# Changing a Nanobody Against a Bacterial Acetyltransferase

The target is L-methionine sulfoximine/L-methionine sulfone acetyltransferase, and the binder is a nanobody.

Target sequence, numbered from its first residue: MNNLVRCTEERHSAAILEIFNHAILTSTALYDYKHRTAESMIGWFEVKRRNDFPVVGVEDDAGKLLGFASYGTFRAWPASKYSVEHSVYIHHESRGKGLGKLLMQKLIDEAIARDVHTMIGGIDTTNRGSIILHERLGFVEAGVIKQAAFKFGQWLDLGFYQRILETPASPTED

Starting nanobody, numbered the same way: DVQLQESGGGLVQAGGSLRLSCAASGSVSLSRFAGWWRQAPGKEREFVARIFPNGKTDLADSVKGRFTISIDSAENTLALQMNRLKPEDTAVYYCFANDGGEYWGQGTQVTVSS

Here is the predicted structure of the unmutated complex.
């Protein structure tokens, strides 16, 4: 049984860190070179709390975190306040079980509830699984930035995938 | 449908050597990013060694000077030469590749007796 949860620093910080560090070492899902630290997770969660950015997780019946999804600032301009950049991560032993779809559907619901207008995911162009997941969830390719990062001895192309939501009903200027 | 297959594990005395091999089949490429991870009983899977497209290698501190990773492009195989083995090296060793998709082998047991 897979249980959707809201992740908290107290309960999930170590598990999220483990998932991040595996992805850093084994993939281009994160453009970090070095492990993140337990200390860095304090700041990560503080940003989520201060900005009301959701952190959605999925656990097994034993309470093991199988994956999580969240979003944050897309661009730091006042006019971009309705746009977010999201990501989803699955524990490497838990892939291929539909958890990405489950997490992203929940994150989209959280985004709608918070009056997000567009969700944007940056996906390495070779990450076919993530691209297929996003396309099945109604995201469309918005562009490719060629050679946007260098990792594992090679230049990497970054694709942006976008879903436009029907919220907010009455957007405002500040 | 095994896409990465490890071999070369076994029982060895402390101080001895083993050579692990990983054969990639089908469309799995070892040329983009490949490596070895291991998992001891009751522990999380941990990084051992990796090799990059430019030929550079990266090894965990616990194995530096003792382990060497290499690729045989003609045979499409990844190798891990393990020298001066210690009981702490006892684990299941997993071959890993990422060519845009993530692939893991089934693992091969290495047991180092004292």
């Amino acid at each position: 049984m897979n249980n959707l949860v809201r992740c908290t620093e107290e309960r999930h910080s170590a598990a999220i860190l483990e998932i991040f560090n595996h992805a850093i070492l084994t993939s281009t899902a994160l453009y970090d070179y070095k492990h993140r630290t337990a200390e860095s997770m304090i700041g990560w969660f503080e940003v989520k709390r201060r900005n009301d950015f959701p952190v959605v997780g999925v656990e097994d019946d034993a309470g093991k975190l199988l994956g999580f999804a969240s979003y944050g600032t897309f661009r730091a301009w006042p006019a971009s306040k309705y746009s977010v950049e999201h990501s989803v991560y699955i524990h490497h032993e838990s892939r291929g079980k539909g958890l990405g779809k489950l997490l992203m559907q929940k994150l989209i619901d959280e985004a709608i509830a918070r009056d997000v207008h567009t969700m944007i995911g940056g996906i390495d162009t070779t990450n076919r699984g993530s691209i297929i997941l996003h396309e099945r969830l109604g995201f469309v390719e918005a562009g490719v930035i060629k050679q946007a990062a260098f990792k594992f001895g090679q230049w990497l192309d970054l694709g942006f995938y976008q879903r436009i939501l029907e919220t907010p009903a009455s957007p405002t200027e500040d | 449908d095994v896409q990465l297959q490890e071999s070369g594990g076994g029982l060895v005395q402390a101080g001895g050597s083993l050579r692990l091999s990983c054969a990639a089949s089908g469309s799995v490429s070892l040329s983009r990013f490949a490596g070895w991870w291991r998992q001891a009983p009751g522990k999380e899977r941990e990084f051992v060694a990796r090799i990059f497209p430019n030929g550079k290698t990266d090894l965990a501190d616990s194995v530096k000077g003792r382990f060497t990773i290499s690729i045989d492009s003609a045979e499409n195989t990844l190798a891990l030469q393990m020298n001066r083995l210690k009981p702490e090296d006892t684990a299941v060793y997993y071959c890993f590749a990422n060519d845009g998709g993530e692939y893991w082998g089934q693992g091969t047991q290495v047991t180092v007796s004292s």

Every structure and every change in binding described here is computed by a structure prediction model; none was measured in the lab.

1. The first candidate carries S29→T and F33→L, both in CDR1. The parent sequence is the starting nanobody, which the model cannot place reliably on the target, so the contacts of S29 and F33 are unknown. The S29→T, F33→L double mutation is predicted to boost affinity for the target, so both changes are carried forward. The model now gives a credible complex. In it, the binder's L33 packs against the target's T26 and F152, while T29 makes no lasting contact. Leucine is greasy and compact, which probably suits this spot, but the two mutations were not separated.

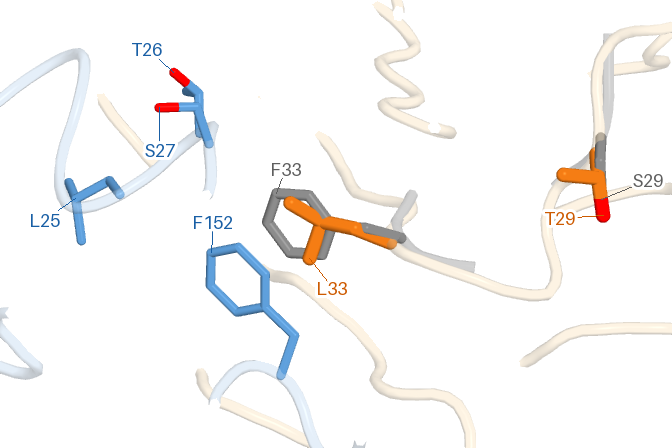
Close-up of F33→L and S29→T near target residues L25, T26, S27 and F152, with the old side chains gray, the new ones orange and the target's residues blue. These views use one predicted model apiece and draw its polar contacts as dashes; the text counts only contacts that most of the models share.

2. Next come P53→R and N54→D, neighbors in CDR2. In the parent sequence, P53 lightly contacts the target's F152 and Q154, and N54 lightly contacts G153. What this pair does to predicted binding, relative to the parent, is improve it by a large margin, and both changes are kept. R53 now forms a backbone-to-backbone hydrogen bond with F152 and packs against Q154, while D54 packs against G153. Elsewhere, the binder's R32 loses a hydrogen bond to Q154. Proline's backbone lacks the N–H that other residues have, so removing it may make the backbone pairing easier. The share owed to D54 is unknown.

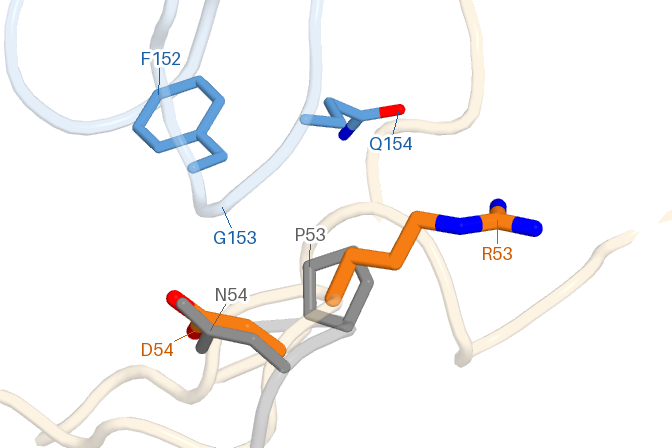
Close-up of P53→R and N54→D near target residues F152, G153 and Q154.

3. This candidate combines R53→A in CDR2 with N98→L in CDR3. R53 has the contacts just described, and N98 hydrogen-bonds to the backbone of the target's T26. So here's the deal with this variant: it is expected to bind the target about the same, and the parent sequence stays. A53 keeps both the backbone hydrogen bond to F152 and the packing on Q154. L98 gives up its hydrogen bond and packs against S27 and F152 instead. The binder's E102 gains contacts with T26 and R95, while W37 loses H22. Greasy packing may offset the lost hydrogen bond.

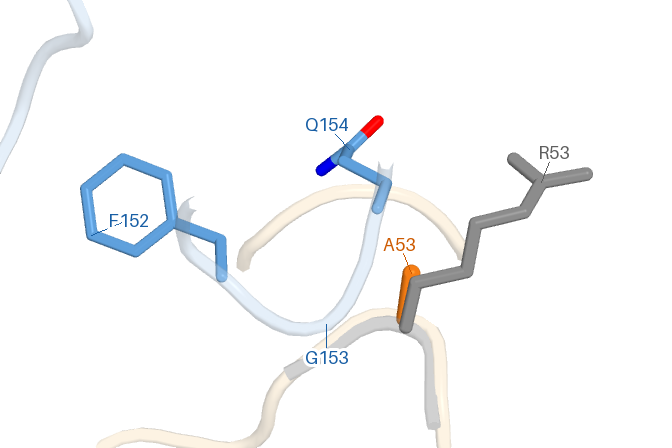
Close-up of R53→A near target residues F152, G153 and Q154.

4. Here L33→R in CDR1 joins F96→N in CDR3. In the parent sequence, L33 packs against the target's T26 and F152, and F96 also packs against T26. The L33→R, F96→N double mutation is predicted to compromise affinity severely, and it is dropped. The model no longer settles on a binding position, so there are no new contacts to read. Both changes swap a greasy side chain for a polar one beside T26, which is a likely reason, though either could be the main culprit.

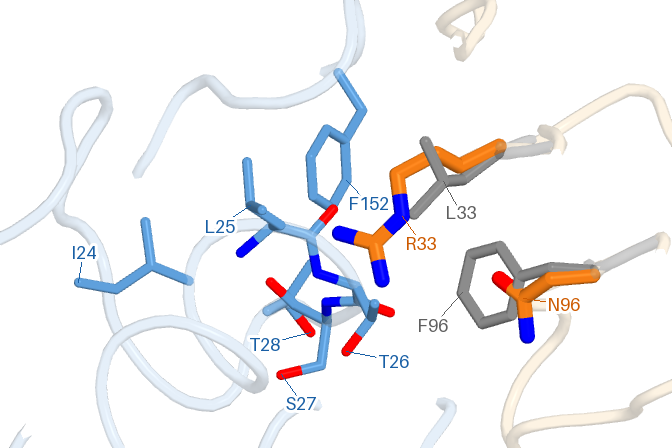
Close-up of L33→R and F96→N, laid onto the earlier design's pose, near target residues I24, L25, T26, S27, T28 and F152.

5. The mutations are R32→S in CDR1 and D54→H in CDR2. R32 packs against the target's T126 and uses its own backbone to hydrogen-bond Q154; D54 packs against G153. What this variant does to predicted binding, relative to the parent sequence, is reduce it sharply, so it is not kept. The predicted complex becomes unreliable. Serine is far shorter than arginine and cannot fill the same space, which may matter at T126, but the contribution of H54 cannot be separated.

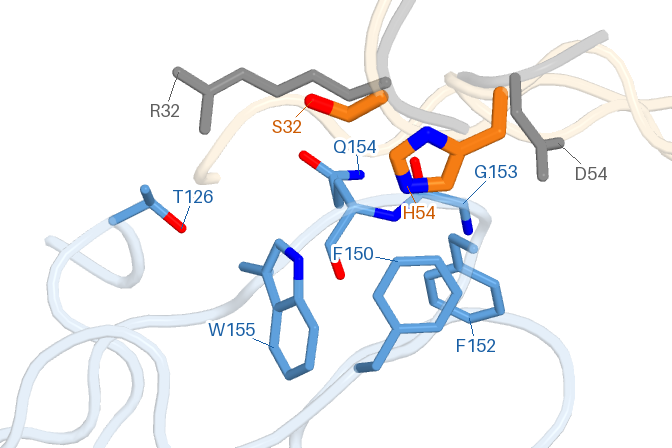
Close-up of R32→S and D54→H, laid onto the earlier design's pose, near target residues T126, F150, F152, G153, Q154 and W155.

6. R32 changes again, this time R32→N, together with R50→G in CDR2. R32 has the contacts given above, while R50 packs against the target's L25 and hydrogen-bonds to its backbone. So here's the deal with this variant: it is predicted to bind the target much worse, and the parent sequence stands. No dependable complex emerges. Glycine has no side chain with which to replace R50's contacts, and asparagine is shorter than arginine; either loss could be responsible.

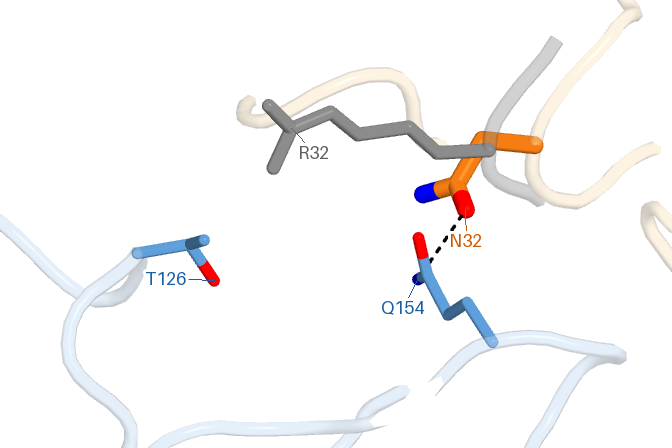
Close-up of R32→N near target residues T126 and Q154.

7. Two CDR3 mutations follow, F96→Y and G100→D. F96 packs against the target's T26, and G100 lightly contacts T126, N127 and R128. The F96→Y, G100→D pair is predicted to compromise affinity heavily, and it is discarded. The model loses its grip on where the nanobody sits. Tyrosine adds a polar hydroxyl to a greasy contact, and aspartate puts a side chain where glycine had none. Either could disturb the fit.

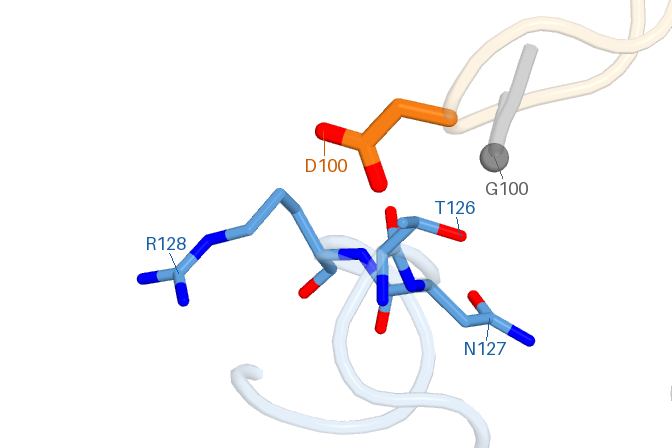
Close-up of G100→D, laid onto the earlier design's pose, near target residues T126, N127 and R128.

8. R53→K and D54→N both fall in CDR2. R53 hydrogen-bonds backbone to backbone with the target's F152 and packs against Q154, while D54 packs against G153. What this variant does to predicted binding, relative to the parent sequence, is essentially nothing, and the parent is retained. K53 and N54 reproduce the old contacts. Since a backbone hydrogen bond need not depend on the side chain, position 53 plausibly tolerates variety; N54 is also close to aspartate in size.

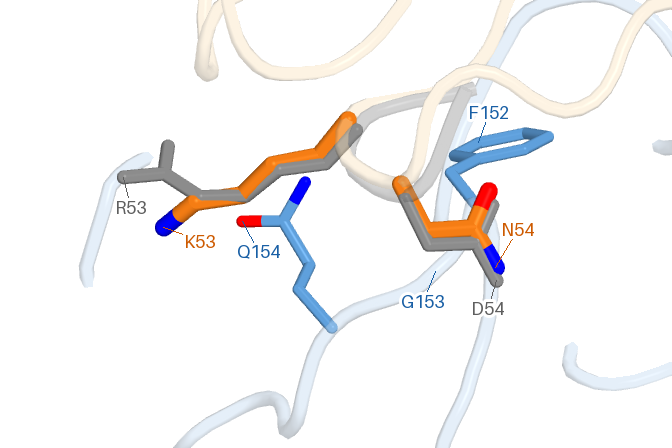
Close-up of R53→K and D54→N near target residues F152, G153 and Q154.

9. This candidate has R50→T in CDR2 and G100→R in CDR3. R50 packs against the target's L25 and bonds to its backbone, and G100 lies lightly against T126, N127 and R128. So here's the deal with this variant: it is predicted to bind the target far worse, and it goes no further. Its placement is no longer trustworthy. Threonine is much shorter than arginine and may not reach L25, while R100 adds bulk and positive charge near the target's own R128. The two effects remain tangled.

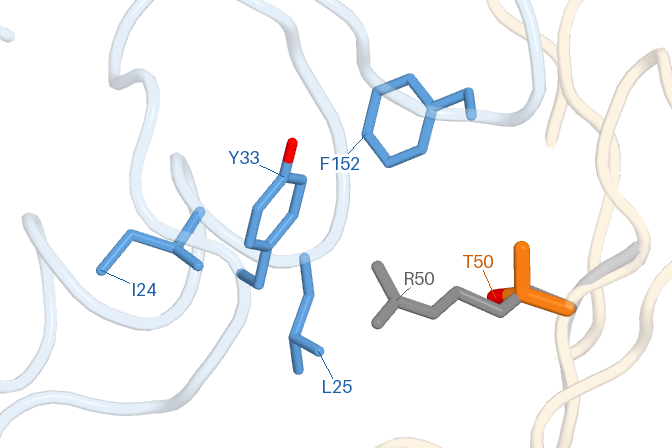
Close-up of R50→T, laid onto the earlier design's pose, near target residues I24, L25, Y33 and F152.

10. F52→V and D54→Y again alter CDR2. F52 packs against the target's F152, and D54 against G153. The F52→V, D54→Y double mutation is predicted to compromise affinity strongly, so the parent sequence remains. The model finds no reliable complex. Valine is smaller than phenylalanine and not aromatic, which probably weakens the contact with F152, but the bulky Y54 could be equally to blame.

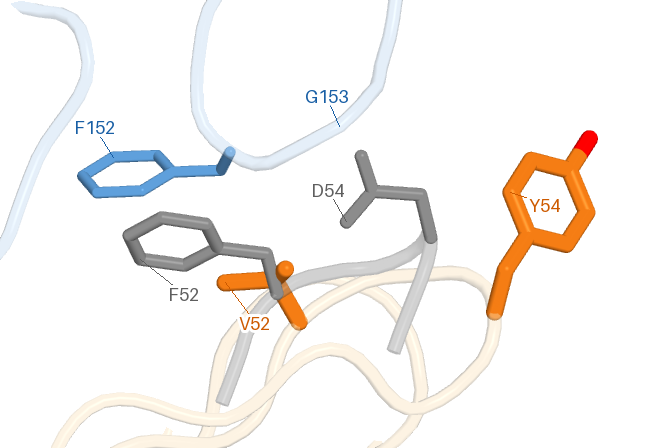
Close-up of F52→V and D54→Y near target residues F152 and G153.

11. The next pair is D54→T in CDR2 and D99→H in CDR3. D54 packs against the target's G153, and D99 only brushes T126. What this variant does to predicted binding, relative to the parent sequence, is reduce it greatly, and neither change is kept. The predicted position falls apart. Both mutations remove a negative charge, which may contribute, but the modest parent contacts do not fully explain so large a drop.

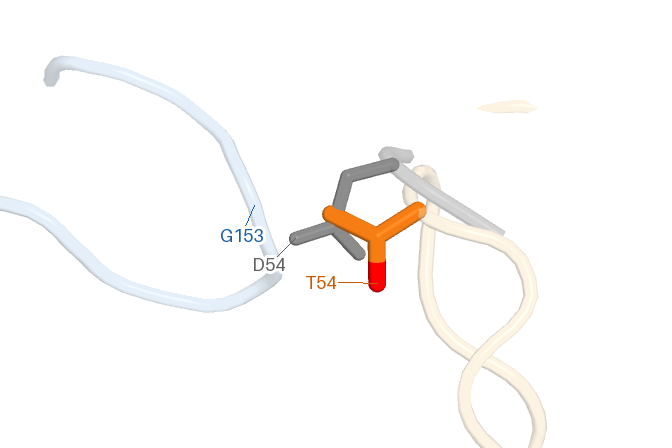
Close-up of D54→T near target residue G153.

12. F52→W now accompanies D54→N. The parent contacts are F52 against the target's F152 and D54 against G153. So here's the deal with this variant: it is predicted to bind the target far worse, and the parent sequence stays. Unusually for so large a loss, the complex is still resolved. W52 still packs against F152, but N54 has no steady contact, and the binder's R53 loses its backbone hydrogen bond to F152. Tryptophan's extra size may shift the loop. N54 was tolerated beside K53, so it seems a less likely sole cause.

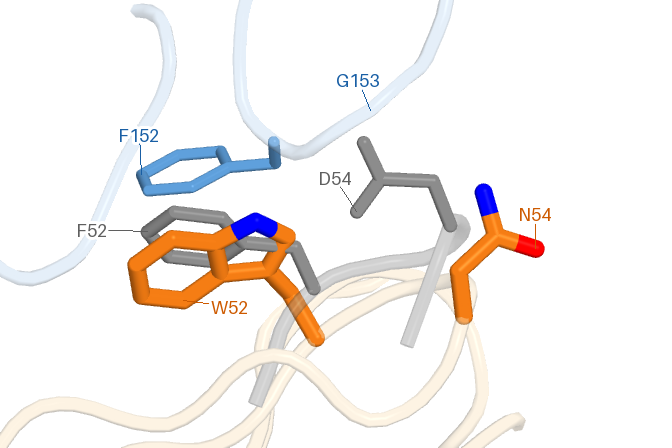
Close-up of F52→W and D54→N near target residues F152 and G153.

13. D54→T returns, now with G100→L in CDR3. D54 packs against the target's G153, and G100 lightly touches T126, N127 and R128. The D54→T, G100→L pair is predicted to compromise affinity badly, and it is set aside. No convincing complex is left. Leucine's bulk may crowd a place where glycine fits, though T54 is a suspect too, having also been present in an earlier steep loss.

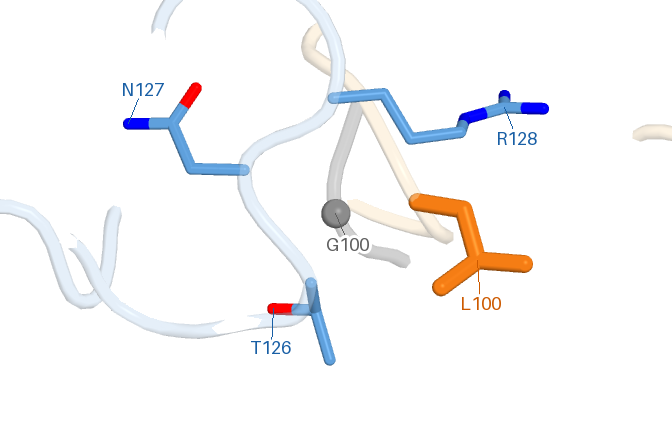
Close-up of G100→L near target residues T126, N127 and R128.

14. Here R53→H in CDR2 is paired with F96→L in CDR3. R53 bonds to the backbone of the target's F152 through its own backbone and packs against Q154; F96 packs against T26. What this variant does to predicted binding, relative to the parent sequence, is improve it, and both changes are carried forward. H53 keeps the old contacts and adds G153, while L96 still packs against T26. The binder's R32 gains contacts with T28 and F152, though W37 loses H22. Leucine keeps position 96 greasy, a plausible help, but neither mutation can claim the gain alone.

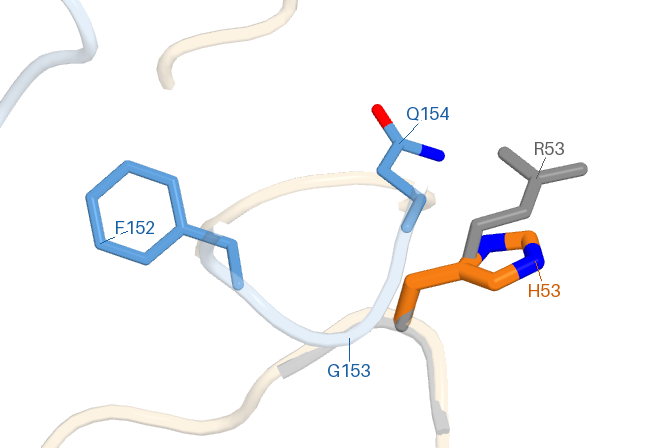
Close-up of R53→H near target residues F152, G153 and Q154.

15. D99→E and G101→I are both in CDR3. In the new parent sequence, D99 and G101 each make only slight contact with the target's T126. So here's the deal with this variant: it is predicted to bind the target much worse, and it is rejected. Yet E99 gains a hydrogen bond to T126 through its own backbone, I101 lightly reaches T126, R128 and G129, and the binder's E102 hydrogen-bonds H22. These contacts do not explain the loss.

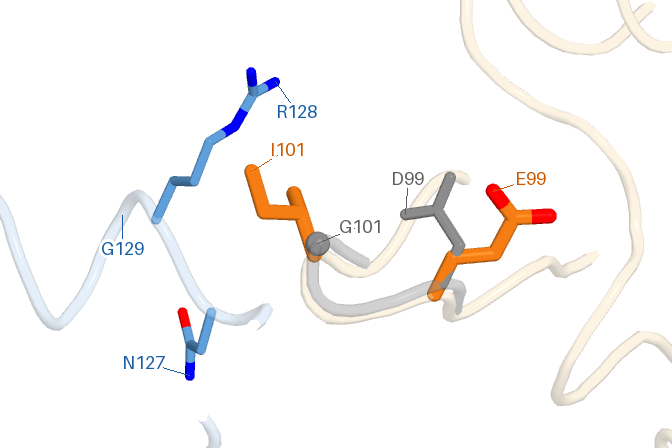
Close-up of G101→I and D99→E near target residues N127, R128 and G129.

16. R50→L and F52→R change two CDR2 positions. R50 packs against the target's L25 and hydrogen-bonds to its backbone; F52 packs against F152. The R50→L, F52→R double mutation is predicted to compromise affinity drastically, so the parent sequence is unchanged. The model cannot place this nanobody with confidence. Leucine's side chain cannot form R50's hydrogen bond, and arginine brings charge to an aromatic contact; either is a reasonable cause.

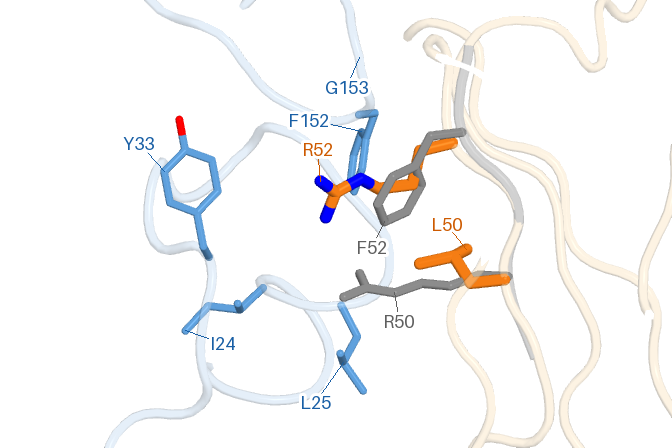
Close-up of R50→L and F52→R, laid onto the earlier design's pose, near target residues I24, L25, Y33, F152 and G153.

17. The pair is D54→S in CDR2 and E102→Q in CDR3. D54 packs against the target's G153, and E102 forms a salt bridge with R95. What this variant does to predicted binding, relative to the parent sequence, is essentially nothing, and the parent is kept. The nanobody sits differently, however: S54 only grazes E166, and Q102 hydrogen-bonds to the backbone of A113. Glutamine has no charge for a salt bridge, but the new arrangement appears to compensate.

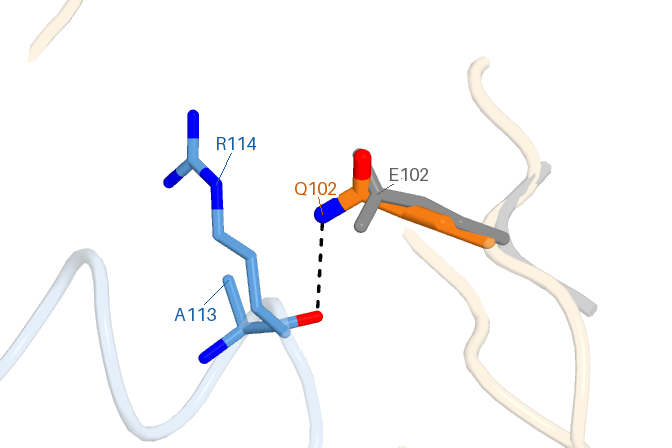
Close-up of E102→Q near target residues A113 and R114, with the old binder laid onto the new pose.

18. Finally, R32→K in CDR1 is tried with G100→R in CDR3. R32 packs against the target's T28, T126, F152 and Q154, forms a salt bridge with D124, and hydrogen-bonds T126 and Q154. G100 lightly touches T126 and N127. So here's the deal with this variant: it is predicted to bind the target far worse, and it is not adopted. The complex can no longer be placed reliably. Lysine keeps the positive charge but has fewer hydrogen-bonding groups than arginine, while R100 adds bulk. Their effects are not separated.

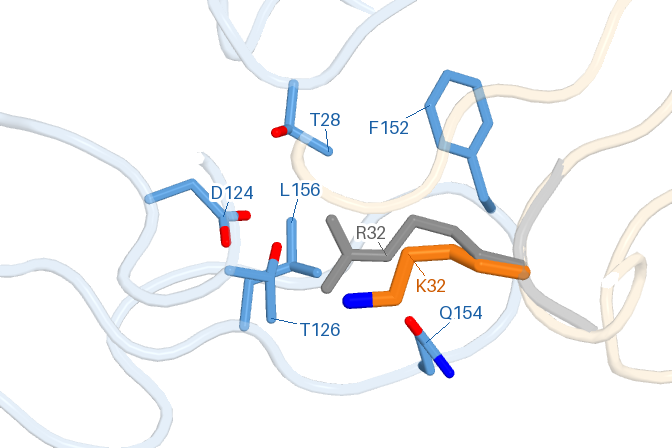
Close-up of R32→K, laid onto the earlier design's pose, near target residues T28, D124, T126, F152, Q154 and L156.

The best design overall is therefore the candidate with H53 and L96, which also carries T29, L33 and D54. Its predicted binding is far better than the starting nanobody's.

Final nanobody sequence: DVQLQESGGGLVQAGGSLRLSCAASGSVTLSRLAGWWRQAPGKEREFVARIFHDGKTDLADSVKGRFTISIDSAENTLALQMNRLKPEDTAVYYCLANDGGEYWGQGTQVTVSS

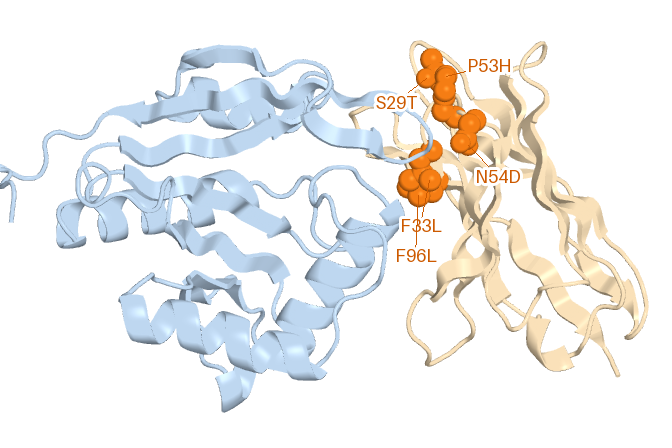
The whole final complex, with the target pale blue, the binder pale orange and the side chains that differ from the start shown as orange spheres.

What does this target want from a binder? The predictions favor a long arginine at position 32, reaching D124, T126 and Q154, and another at 50, holding L25. Serine, asparagine and lysine at 32, and glycine, threonine and leucine at 50, all appear in steep predicted losses, though always with a second mutation. Around T26 and F152, the predictions favor greasy side chains: leucine at 33 and 96, and phenylalanine at 52. Polar replacements there, and even valine or tryptophan at 52, accompany large losses.

Position 53 is forgiving once proline is gone, since arginine, alanine, lysine and histidine all keep the backbone bond to F152. At 54, aspartate is a sound choice; asparagine and serine each appear in a variant that holds steady, while threonine, histidine and tyrosine appear only in losing pairs. Glycine at 100 is best left alone, as aspartate, arginine and leucine all coincide with sharp losses. Changes at 99 and 101 also look risky, for reasons the contacts leave unclear. Positions 98 and 102 seem more flexible. One untested concern is the binder's E44, which lies near the target's E18 and shares its negative charge.